# Design review: a minibinder against UPF0342 protein lwe2240

The target is UPF0342 protein lwe2240 from Listeria welshimeri serovar 6b.

Target sequence: MAVNIYDLAHDLDKGIRETPEFLSLQDAYREVNENADAKAKFERFRDVQVTIQEKQMTGQEIDDETVNVAQEVAQEVQENELIVKLMEKEQAMSTIINDLNRIIMTPLQDLYNVSND

Starting binder sequence: SREEKEAIVEAVNAIWELRLSGGSPESKLRLLRKILSKAKHGALKAVILLFKFLVKISDEEVLDRAVEIALERLPPESREEFLREAEEALRRR

Backbone model:
């Protein structure tokens, strides 16, 4: 009985890449990276998040300048139509990934009789 | 203030979490409640920041619930400004 679950996982990878949600995400990501202003704002948002996470993980206080930058870039990304479109596509894709993870977890949930929410 | 700064950090963290982890209706509302529980006064800017993001990625049911939670938990002096900002954001949707 030679079911290789990693072969099935690779089939799932291929299937995910073919979904309309993934293709829309790719297009939205490309549009952001092709627009210099949107790309710069998106990268600043990511970078400040990494900074905040590193400081929180190491117990460092987050200084006023970092907070001000975080607020500024969060506002800028909300107001950028290309970045908002990207985030919408990320949400749609994340919903699919979360659903797949829930399905994958059912054998353990069934074994332990753990209720899903 | 320090309370206000902490609330803004929580809002930015919430936006990041919703972007990368996917946002169930429950997780969106949980993150909003978290900001409000950590910063009773001075949370207004952070709540507005998160709500404007939620407007972009959520259905009407989630947004209606988010407004209810904010009005219940924001101090009275902040409710009018929150409502004004929320209505403008929803109108632009």
């Amino acid at each position: 009985m030679a079911v290789n679950i990693y072969d099935l996982a690779h089939d799932l990878d291929k299937g995910i890449r073919e979904t309309p949600e993934f293709l829309s995400l790719q297009d939205a990501y490309r549009e952001v990276n092709e627009n210099a202003d949107a790309k710069a704002k998106f990268e600043r948002f990511r970078d400040v998040q990494v900074t905040i996470q590193e400081k929180q993980m190491t117990g460092q206080e987050i200084d006023d300048e970092t907070v001000n930058v975080a607020q500024e870039v969060a506002q800028e990304v909300q107001e950028n139509e290309l970045i908002v479109k990207l985030m919408e596509k990320e949400q749609a894709m994340s919903t699919i990934i979360n659903d797949l993870n829930r399905i994958i977890m059912t054998p353990l949930q069934d074994l332990y009789n753990v209720s899903n929410d | 203030s320090r309370e206000e700064k902490e609330a803004i950090v929580e809002a930015v963290n919430a936006i990041w979490e919703l972007r990368l982890s996917g946002g169930s209706p429950e997780s969106k509302l949980r993150l909003l409640r978290k900001i409000l529980s950590k910063a009773k006064h001075g949370a207004l800017k952070a709540v507005i920041l998160l709500f404007k993001f939620l407007v972009k990625i959520s259905d009407e049911e989630v947004l209606d619930r988010a407004v209810e939670i904010a009005l219940e938990r924001l101090p009275p002096e902040s409710r009018e400004e929150f409502l004004r900002e929320a209505e403008e954001a929803l109108r632009r949707r």

Nothing here is measured: every structure and every outcome is a computed prediction.

## Mutant 1

With N to Q at position 13 and L to F at position 20 in place, the binder is predicted to outperform the starting design. On helix 1, Q13 keeps the hydrogen bond that N13 makes to target Q56 and also lies against target I52. In the following loop, F20 only grazes target S94 and N98, where L20 has no lasting contact. Glutamine's extra methylene plausibly helps by covering nonpolar surface, though neither swap is tested alone. Both are carried forward in the parent sequence, the best design so far.

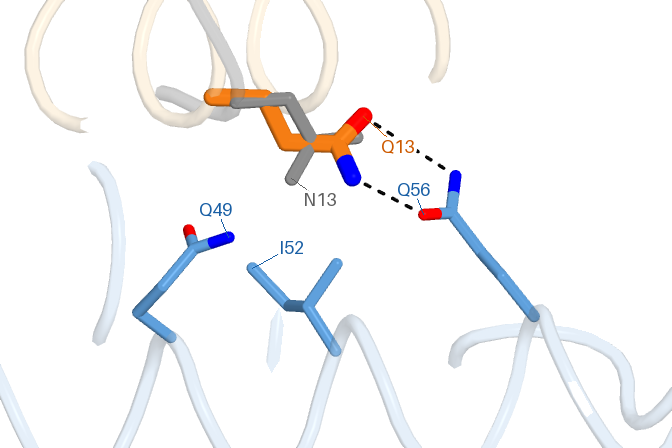
N to Q at position 13 beside target Q49, I52 and Q56, with the old side chain gray, the new one orange and target residues blue. The close-ups each come from a single predicted structure, whose polar contacts are dashed; the text counts only contacts that most of the models share.

## Mutant 2

The mutant with I to M at position 15 and S to Q at position 21 is modelled to bind about as well as the parent sequence. On helix 1, I15 rests against target F45, whereas the flexible M15 meets A74, perhaps an even exchange of nonpolar partners. Loop residue 21 bonds to target N98 through its backbone, which serine and glutamine can do alike. Neither swap is kept.

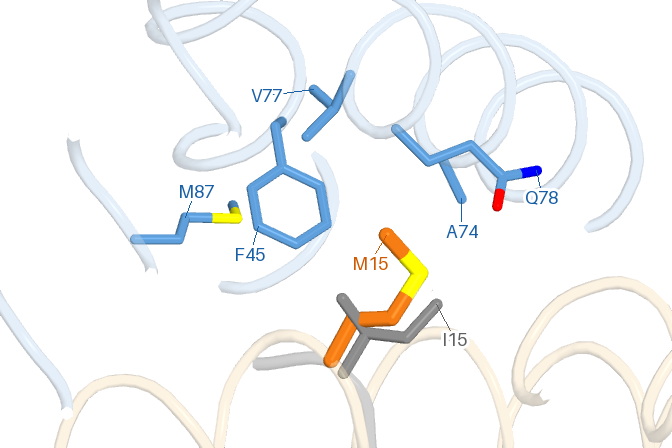
I to M at position 15, with target F45, A74 and V77.

## Mutant 3

If the swaps V to M at position 9 and K to H at position 56 are made, binding is predicted to be far poorer than for the parent sequence. M9 keeps valine's contacts with target I52 and I62 and adds V67. On helix 3, H56 keeps target V84 and adds E88. However, binder Q13 loses target I52, and binder W16 loses target F45 and R46. A longer residue at position 9 may disturb the seating of helix 1, although histidine could share the blame. Both swaps are dropped.

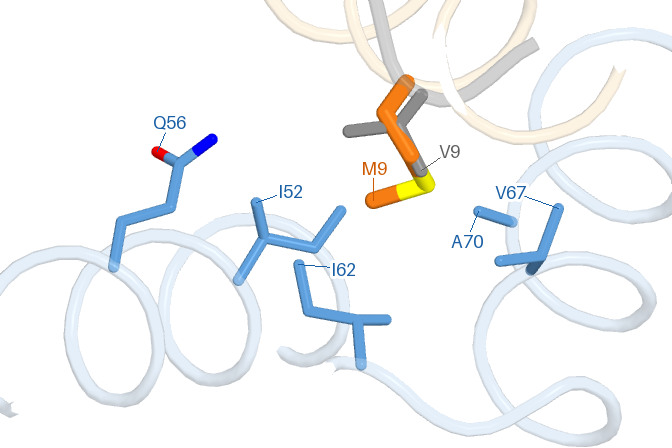
V to M at position 9, among target I52, I62 and V67.

## Mutant 4

If I to N at position 8 and V to L at position 9 are introduced, the computed verdict is a large impairment relative to the parent sequence. I8 spans target V67 and Q71, while the polar N8 hydrogen-bonds to Q71 and leaves V67. L9 holds target I52 but gives up I62, and binder Q13 again loses target I52. Lost nonpolar contact and a poor fit for a larger residue 9 are both plausible causes. The parent sequence stands.

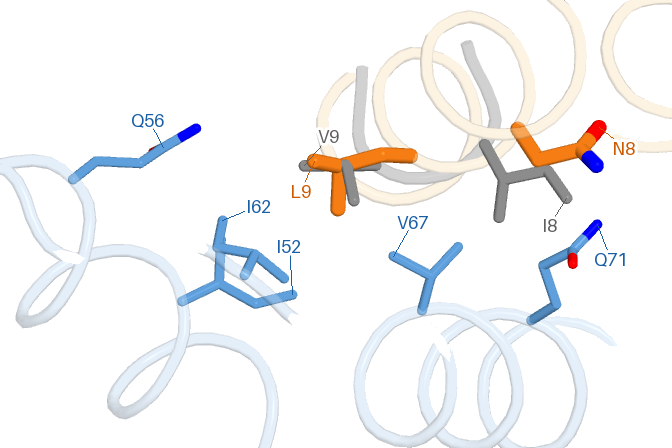
I to N at position 8 and V to L at position 9, with target I52, I62, V67 and Q71.

## Mutant 5

As long as Q to R at position 13 and S to D at position 24 are included, the binder is expected to track the parent sequence closely. Like glutamine, R13 touches target I52 and hydrogen-bonds to Q56, so its aliphatic stem and polar tip seem to do the same job. In the loop, S24 has no stable partner and D24 only brushes target T95. Neither swap is adopted.

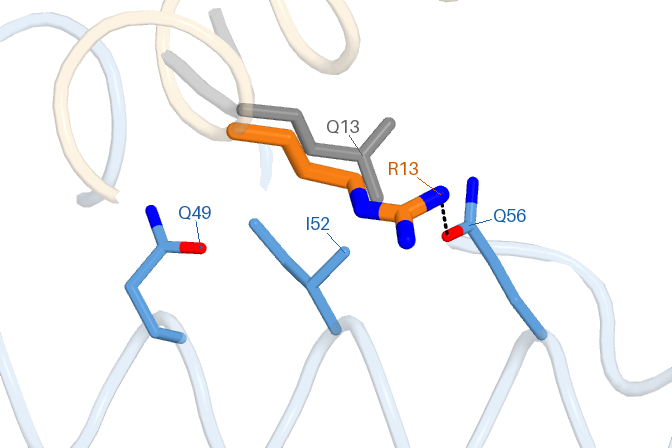
Q to R at position 13, with target Q49, I52 and Q56.

## Mutant 6

As a result of V to M at position 12 and F to N at position 53, predicted affinity falls far below that of the parent sequence. V12 sits against target A70, while M12 reaches F45 and A74 instead. On helix 3, F53 covers target Q78 and M87, but N53 offers only a hydrogen bond to Q78. The whole binder shifts, and its K5 loses the salt bridge to target D64. Added bulk at one site or the missing ring at the other could unseat it. Both swaps are discarded.

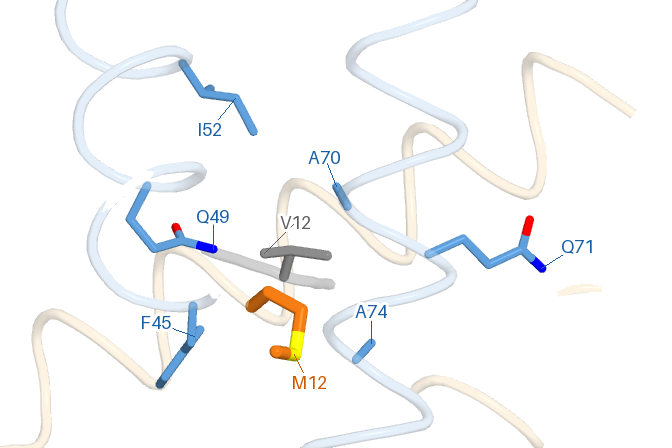
V to M at position 12, with target F45, A70 and A74.

## Mutant 7

With G to T at position 22 and K to H at position 28 in place, the binder is predicted to underperform the parent sequence. The backbone of G22 bonds to target T95; T22 leans on target N98 instead, and binder G23 takes over the bond. On helix 2, H28 turns lysine's glancing contact with target Q91 into a hydrogen bond. Binder K5 loses close contact with target D64, but the contacts give no clear cause, and the loop may simply need glycine's flexibility here. Neither swap is retained.

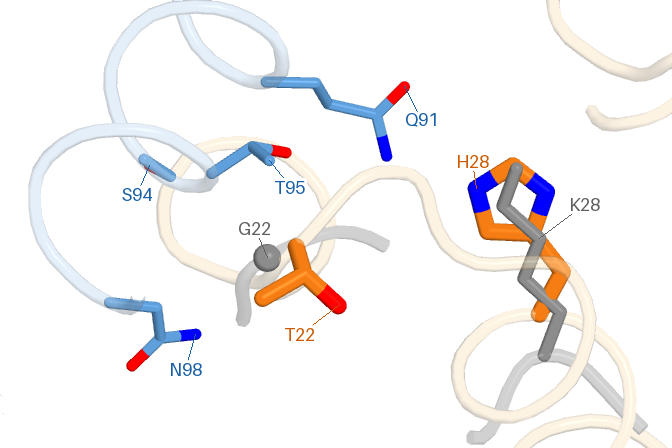
G to T at position 22 and K to H at position 28, with target Q91, T95 and N98.

## Mutant 8

Against this target, the mutant with Q to L at position 13 and G to T at position 23 is computed to be about as good a binder as the parent sequence. L13 keeps target I52 but cannot hydrogen-bond to Q56. Where G23 only skims target Q91, T23 rests on it and hydrogen-bonds to target T95. Either the loop compensates, or reaching I52 matters more than bonding to Q56. The parent sequence is unchanged.

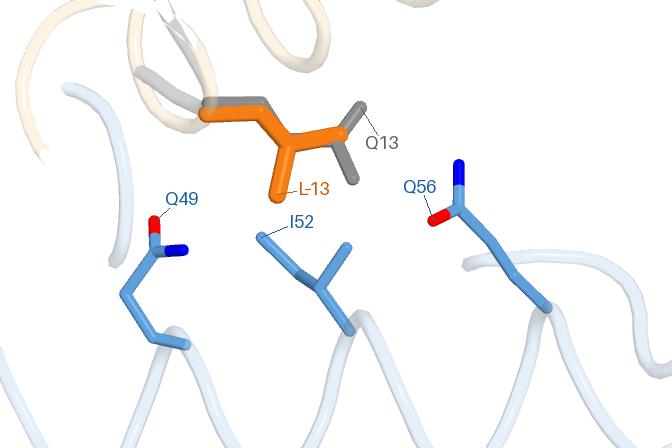
Q to L at position 13, with target Q49, I52 and Q56.

## Mutant 9

If the swaps F to Q at position 20 and K to Q at position 52 are made, predicted binding is comparable to that of the parent sequence. Residue 20 stays at the fringe of target S94 and N98. On helix 3, K52 hardly reaches target Q78, while Q52 hydrogen-bonds to both Q75 and Q78. Such bonds may yield little because they replace bonds to water. Neither swap goes forward.

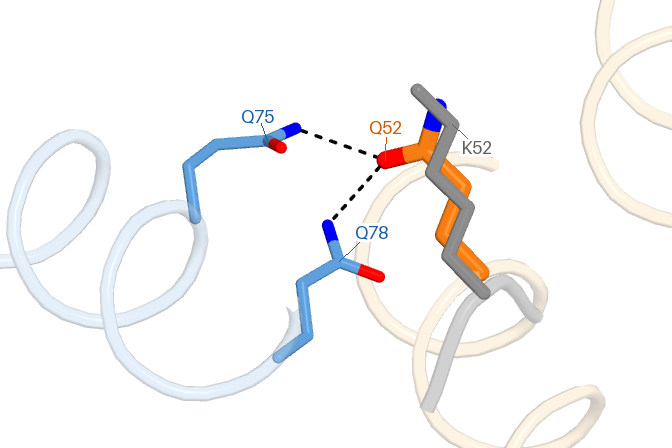
K to Q at position 52, with target Q75 and Q78.

## Mutant 10

If R to K at position 19 and G to L at position 22 are introduced, the predicted verdict is much weaker binding than with the parent sequence. R19, at the end of helix 1, lies against target F42, M87 and E90 and forms a salt bridge with E90. K19 preserves all this except the M87 contact. L22 trades glycine's backbone bond to target T95 for one to S94 and touches I97, while binder L18 loses its backbone bond to target Q91. Arginine's broad tip may matter beyond its charge, or replacing G22 may again strain the loop. Both swaps are dropped.

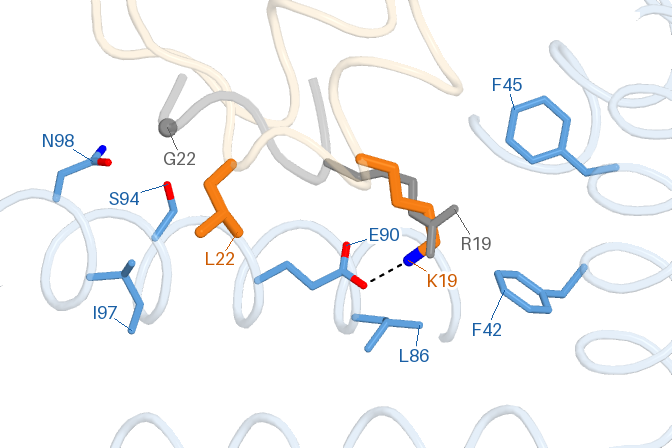
R to K at position 19 and G to L at position 22, with target F42, E90, S94 and I97.

## Mutant 11

As long as it carries I to M at position 15 and L to V at position 18, the binder is expected to stay level with the parent sequence. This time M15 keeps isoleucine's contact with target F45 and adds A74. V18 loses leucine's backbone bond to target Q91, but binder K28 gains a bond to that residue. These small changes may cancel, and the parent sequence remains.

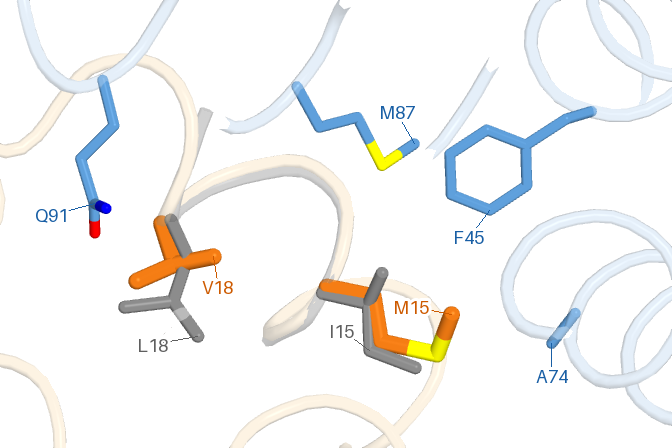
I to M at position 15 and L to V at position 18, with target F45, A74, M87 and Q91.

## Mutant 12

As a result of I to F at position 8 and S to T at position 21, modelled affinity decreases from that of the parent sequence. F8 keeps target Q71 but loses V67, as asparagine does, which suggests that isoleucine's shape counts as well as its hydrophobicity. T21 loses serine's backbone bond to target N98 and only grazes S94 and N98, so it may also contribute. Neither swap is kept.

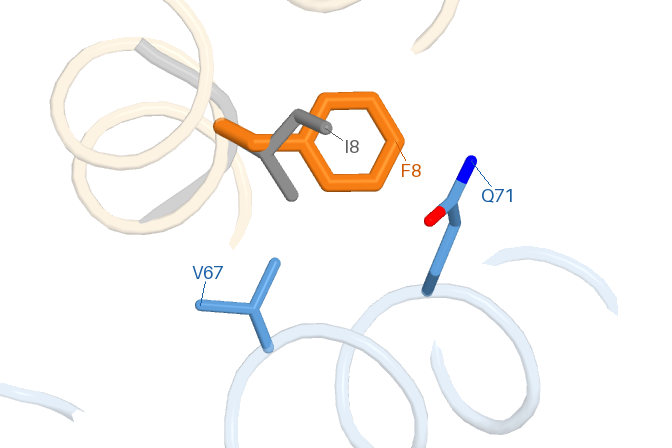
I to F at position 8, with target V67 and Q71.

## Mutant 13

With K to F at position 28 and S to N at position 78 in place, the binder is predicted to fall far short of the parent sequence. F28 lacks even lysine's light contact with target Q91, and residue 78, on helix 5, has no lasting target contact in either form. Binder L18 loses its bond to target Q91, and binder R19 leaves target F42. The effect may be indirect, as these changes do not readily explain its size. Both swaps are discarded.

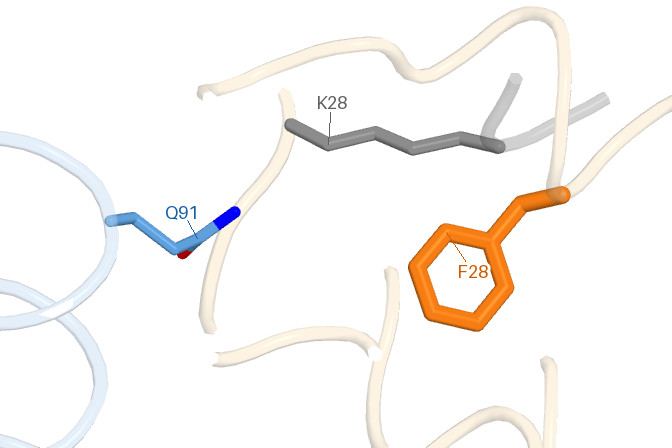
K to F at position 28, with target Q91.

## Mutant 14

The mutant with W to S at position 16 and K to I at position 56 is modelled as roughly the equal of the parent sequence. W16 spreads over target F45, R46 and Q49, while the small S16 touches only Q49. Binder R19 turns from its close contacts with target M87 and E90 to bond with Q49. I56 keeps target V84 and adds Q78. Either isoleucine offsets the missing ring, or tryptophan contributes less than its size suggests. Neither swap is adopted.

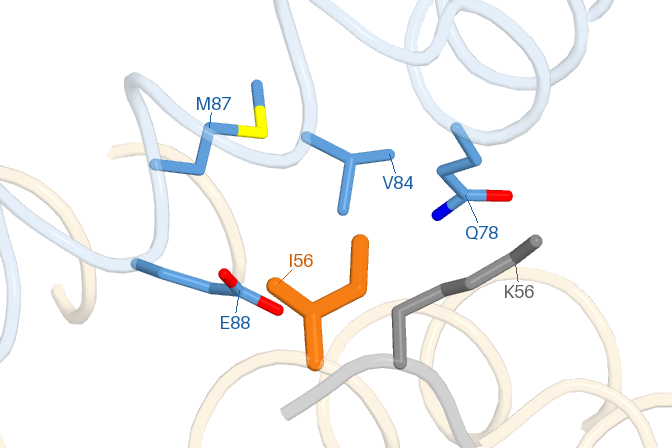
K to I at position 56, with target Q78, V84, M87 and E88.

## Mutant 15

If the swaps I to L at position 57 and E to D at position 61 are made, binding is predicted to be better than for the parent sequence. On helix 3, I57 only skims target E88 and Q91, whereas L57 settles against M87 and E88. Nearby, binder F53 gains target A74 and V77. Leucine branches farther from the backbone, which may let this helix sit more snugly. Binder residue 61, on helix 4, has no stable target contact before or after, so L57 is the likelier cause, though it is not isolated. Both swaps join the parent sequence.

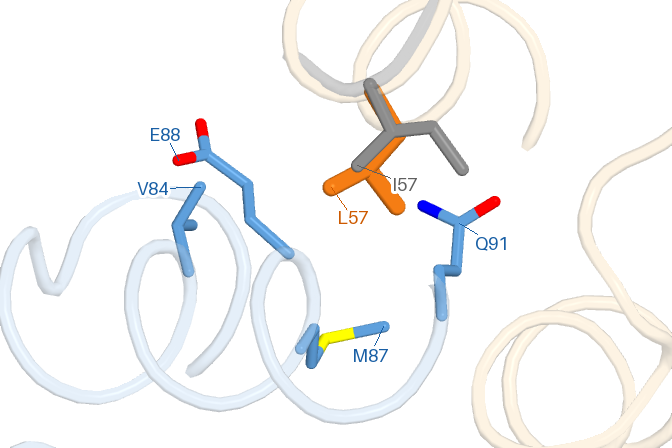
I to L at position 57, with target V84, M87, E88 and Q91.

## Mutant 16

If R to E at position 65 and S to D at position 78 are introduced, the computed verdict is essentially no change from the new parent sequence. These sites, on helices 4 and 5, form no lasting target contact with either set of side chains, which probably explains why the added negative charge is tolerated. The swaps are left out.

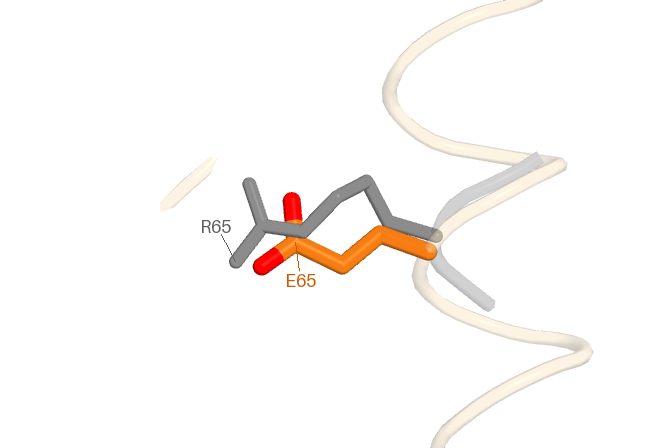
R to E at position 65, with no target residue close enough to be drawn.

## Mutant 17

As long as I to M at position 15 and L to V at position 18 are included, the binder is expected to underperform the current parent sequence. V18 sits closer against target Q91 than L18 does, but M15 leaves target F45 for A74. Binder F53 loses target A74 and V77, and binder K52 loses target Q78. The same pair is neutral in mutant 11, whose parent lacks those F53 contacts, so methionine may now compete with a better-seated helix 3. Neither swap is kept.

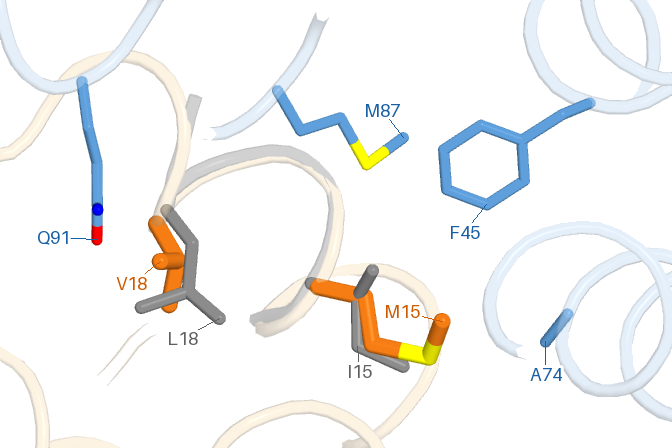
I to M at position 15 and L to V at position 18, beside target F45, A74, M87 and Q91.

## Mutant 18

As a result of E to V at position 10 and I to M at position 15, predicted affinity drops below that of the parent sequence. Residue 10, on helix 1, has no stable target partner either way. M15 again moves from target F45 to A74, and binder K52 and F53 lose the same contacts as in mutant 17. Seeing this with a different companion swap strengthens the case against methionine. The parent sequence stands.

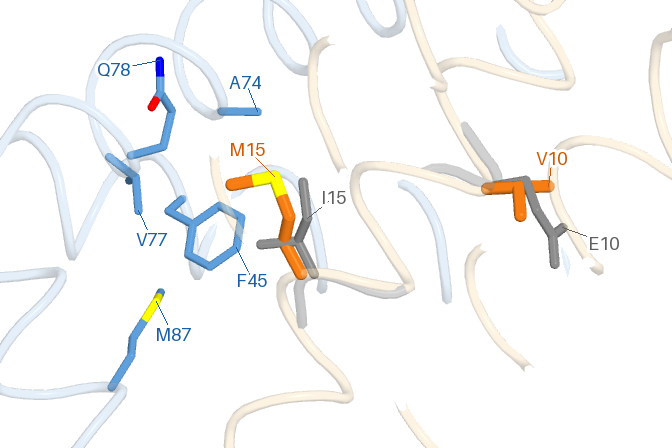
E to V at position 10 and I to M at position 15, with target F45, A74, V77 and Q78.

## Mutant 19

With R to N at position 2 and F to G at position 20 in place, the binder is predicted to slightly outperform the parent sequence. Neither R2 nor N2, at the start of helix 1, holds the target steadily, and residue 20 only brushes target S94 in both forms. Binder W16 takes over target F42 from binder R19, while binder G22 loses its backbone bonds to target S94 and T95. The contacts do not explain the small gain. Both swaps are carried forward.

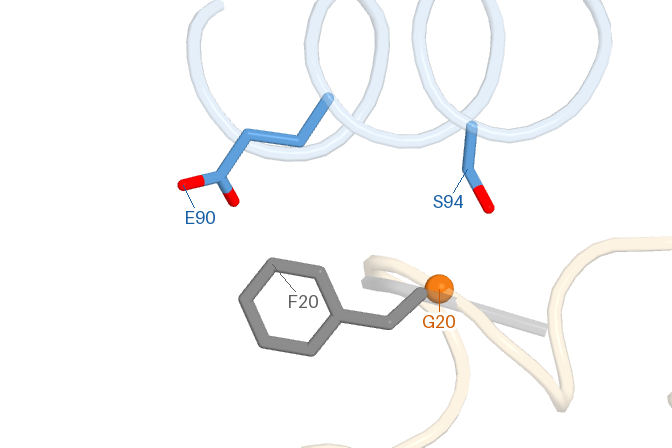
F to G at position 20, with target E90 and S94.

## The resulting design

The best design is mutant 19, which is predicted to bind far better than the starting design. It differs from the start by N2, Q13, G20, L57 and D61, and its interface is modelled with confidence.

Final binder sequence: SNEEKEAIVEAVQAIWELRGSGGSPESKLRLLRKILSKAKHGALKAVILLFKFLVKLSDEDVLDRAVEIALERLPPESREEFLREAEEALRRR

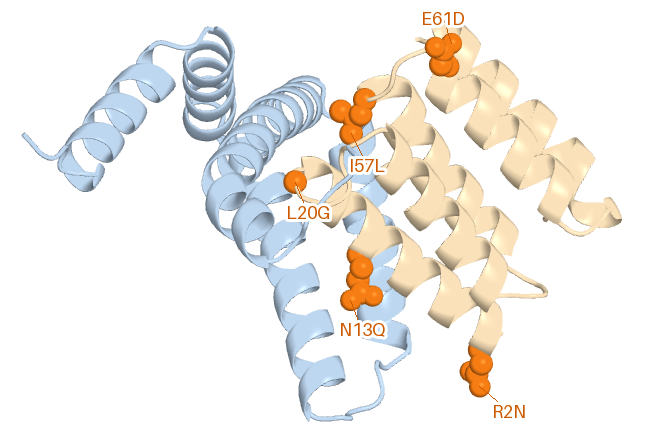
The whole final complex, with the target pale blue, the binder pale orange and the side chains that differ from the start as orange spheres.

## What this target wants from a binder

The predictions favor a closely fitted, largely nonpolar face on binder helices 1 and 3, though the swaps come in pairs and each single-position preference is an inference. On helix 1, they favor compact branched side chains: I8 on target V67 and Q71, V9 on target I52 and I62, V12 on target F45 and A70, and I15 on target F45. Position 13 suits a side chain that reaches target I52, as glutamine, arginine and leucine all do. Salt bridges flank this face, from binder K5 to target D64 and from binder R19 to target E90. Binder W16 covers a broad patch but may be replaceable.

On helix 3, the predictions favor an aromatic F53 across target A74, V77, Q78 and M87, with L57 against target M87 and E88. Binder L49, K52 and K56 complete that surface. Between these helices, they favor keeping binder G22 and K28, while position 20 needs no large side chain.

The changes to avoid are extra bulk at positions 9 and 12, asparagine or phenylalanine at 8, a small polar residue at 53, and methionine at 15 once F53 rests on target A74 and V77. Extra hydrogen bonds at the rim bring no clear predicted gain, so the fit of the two helices comes first.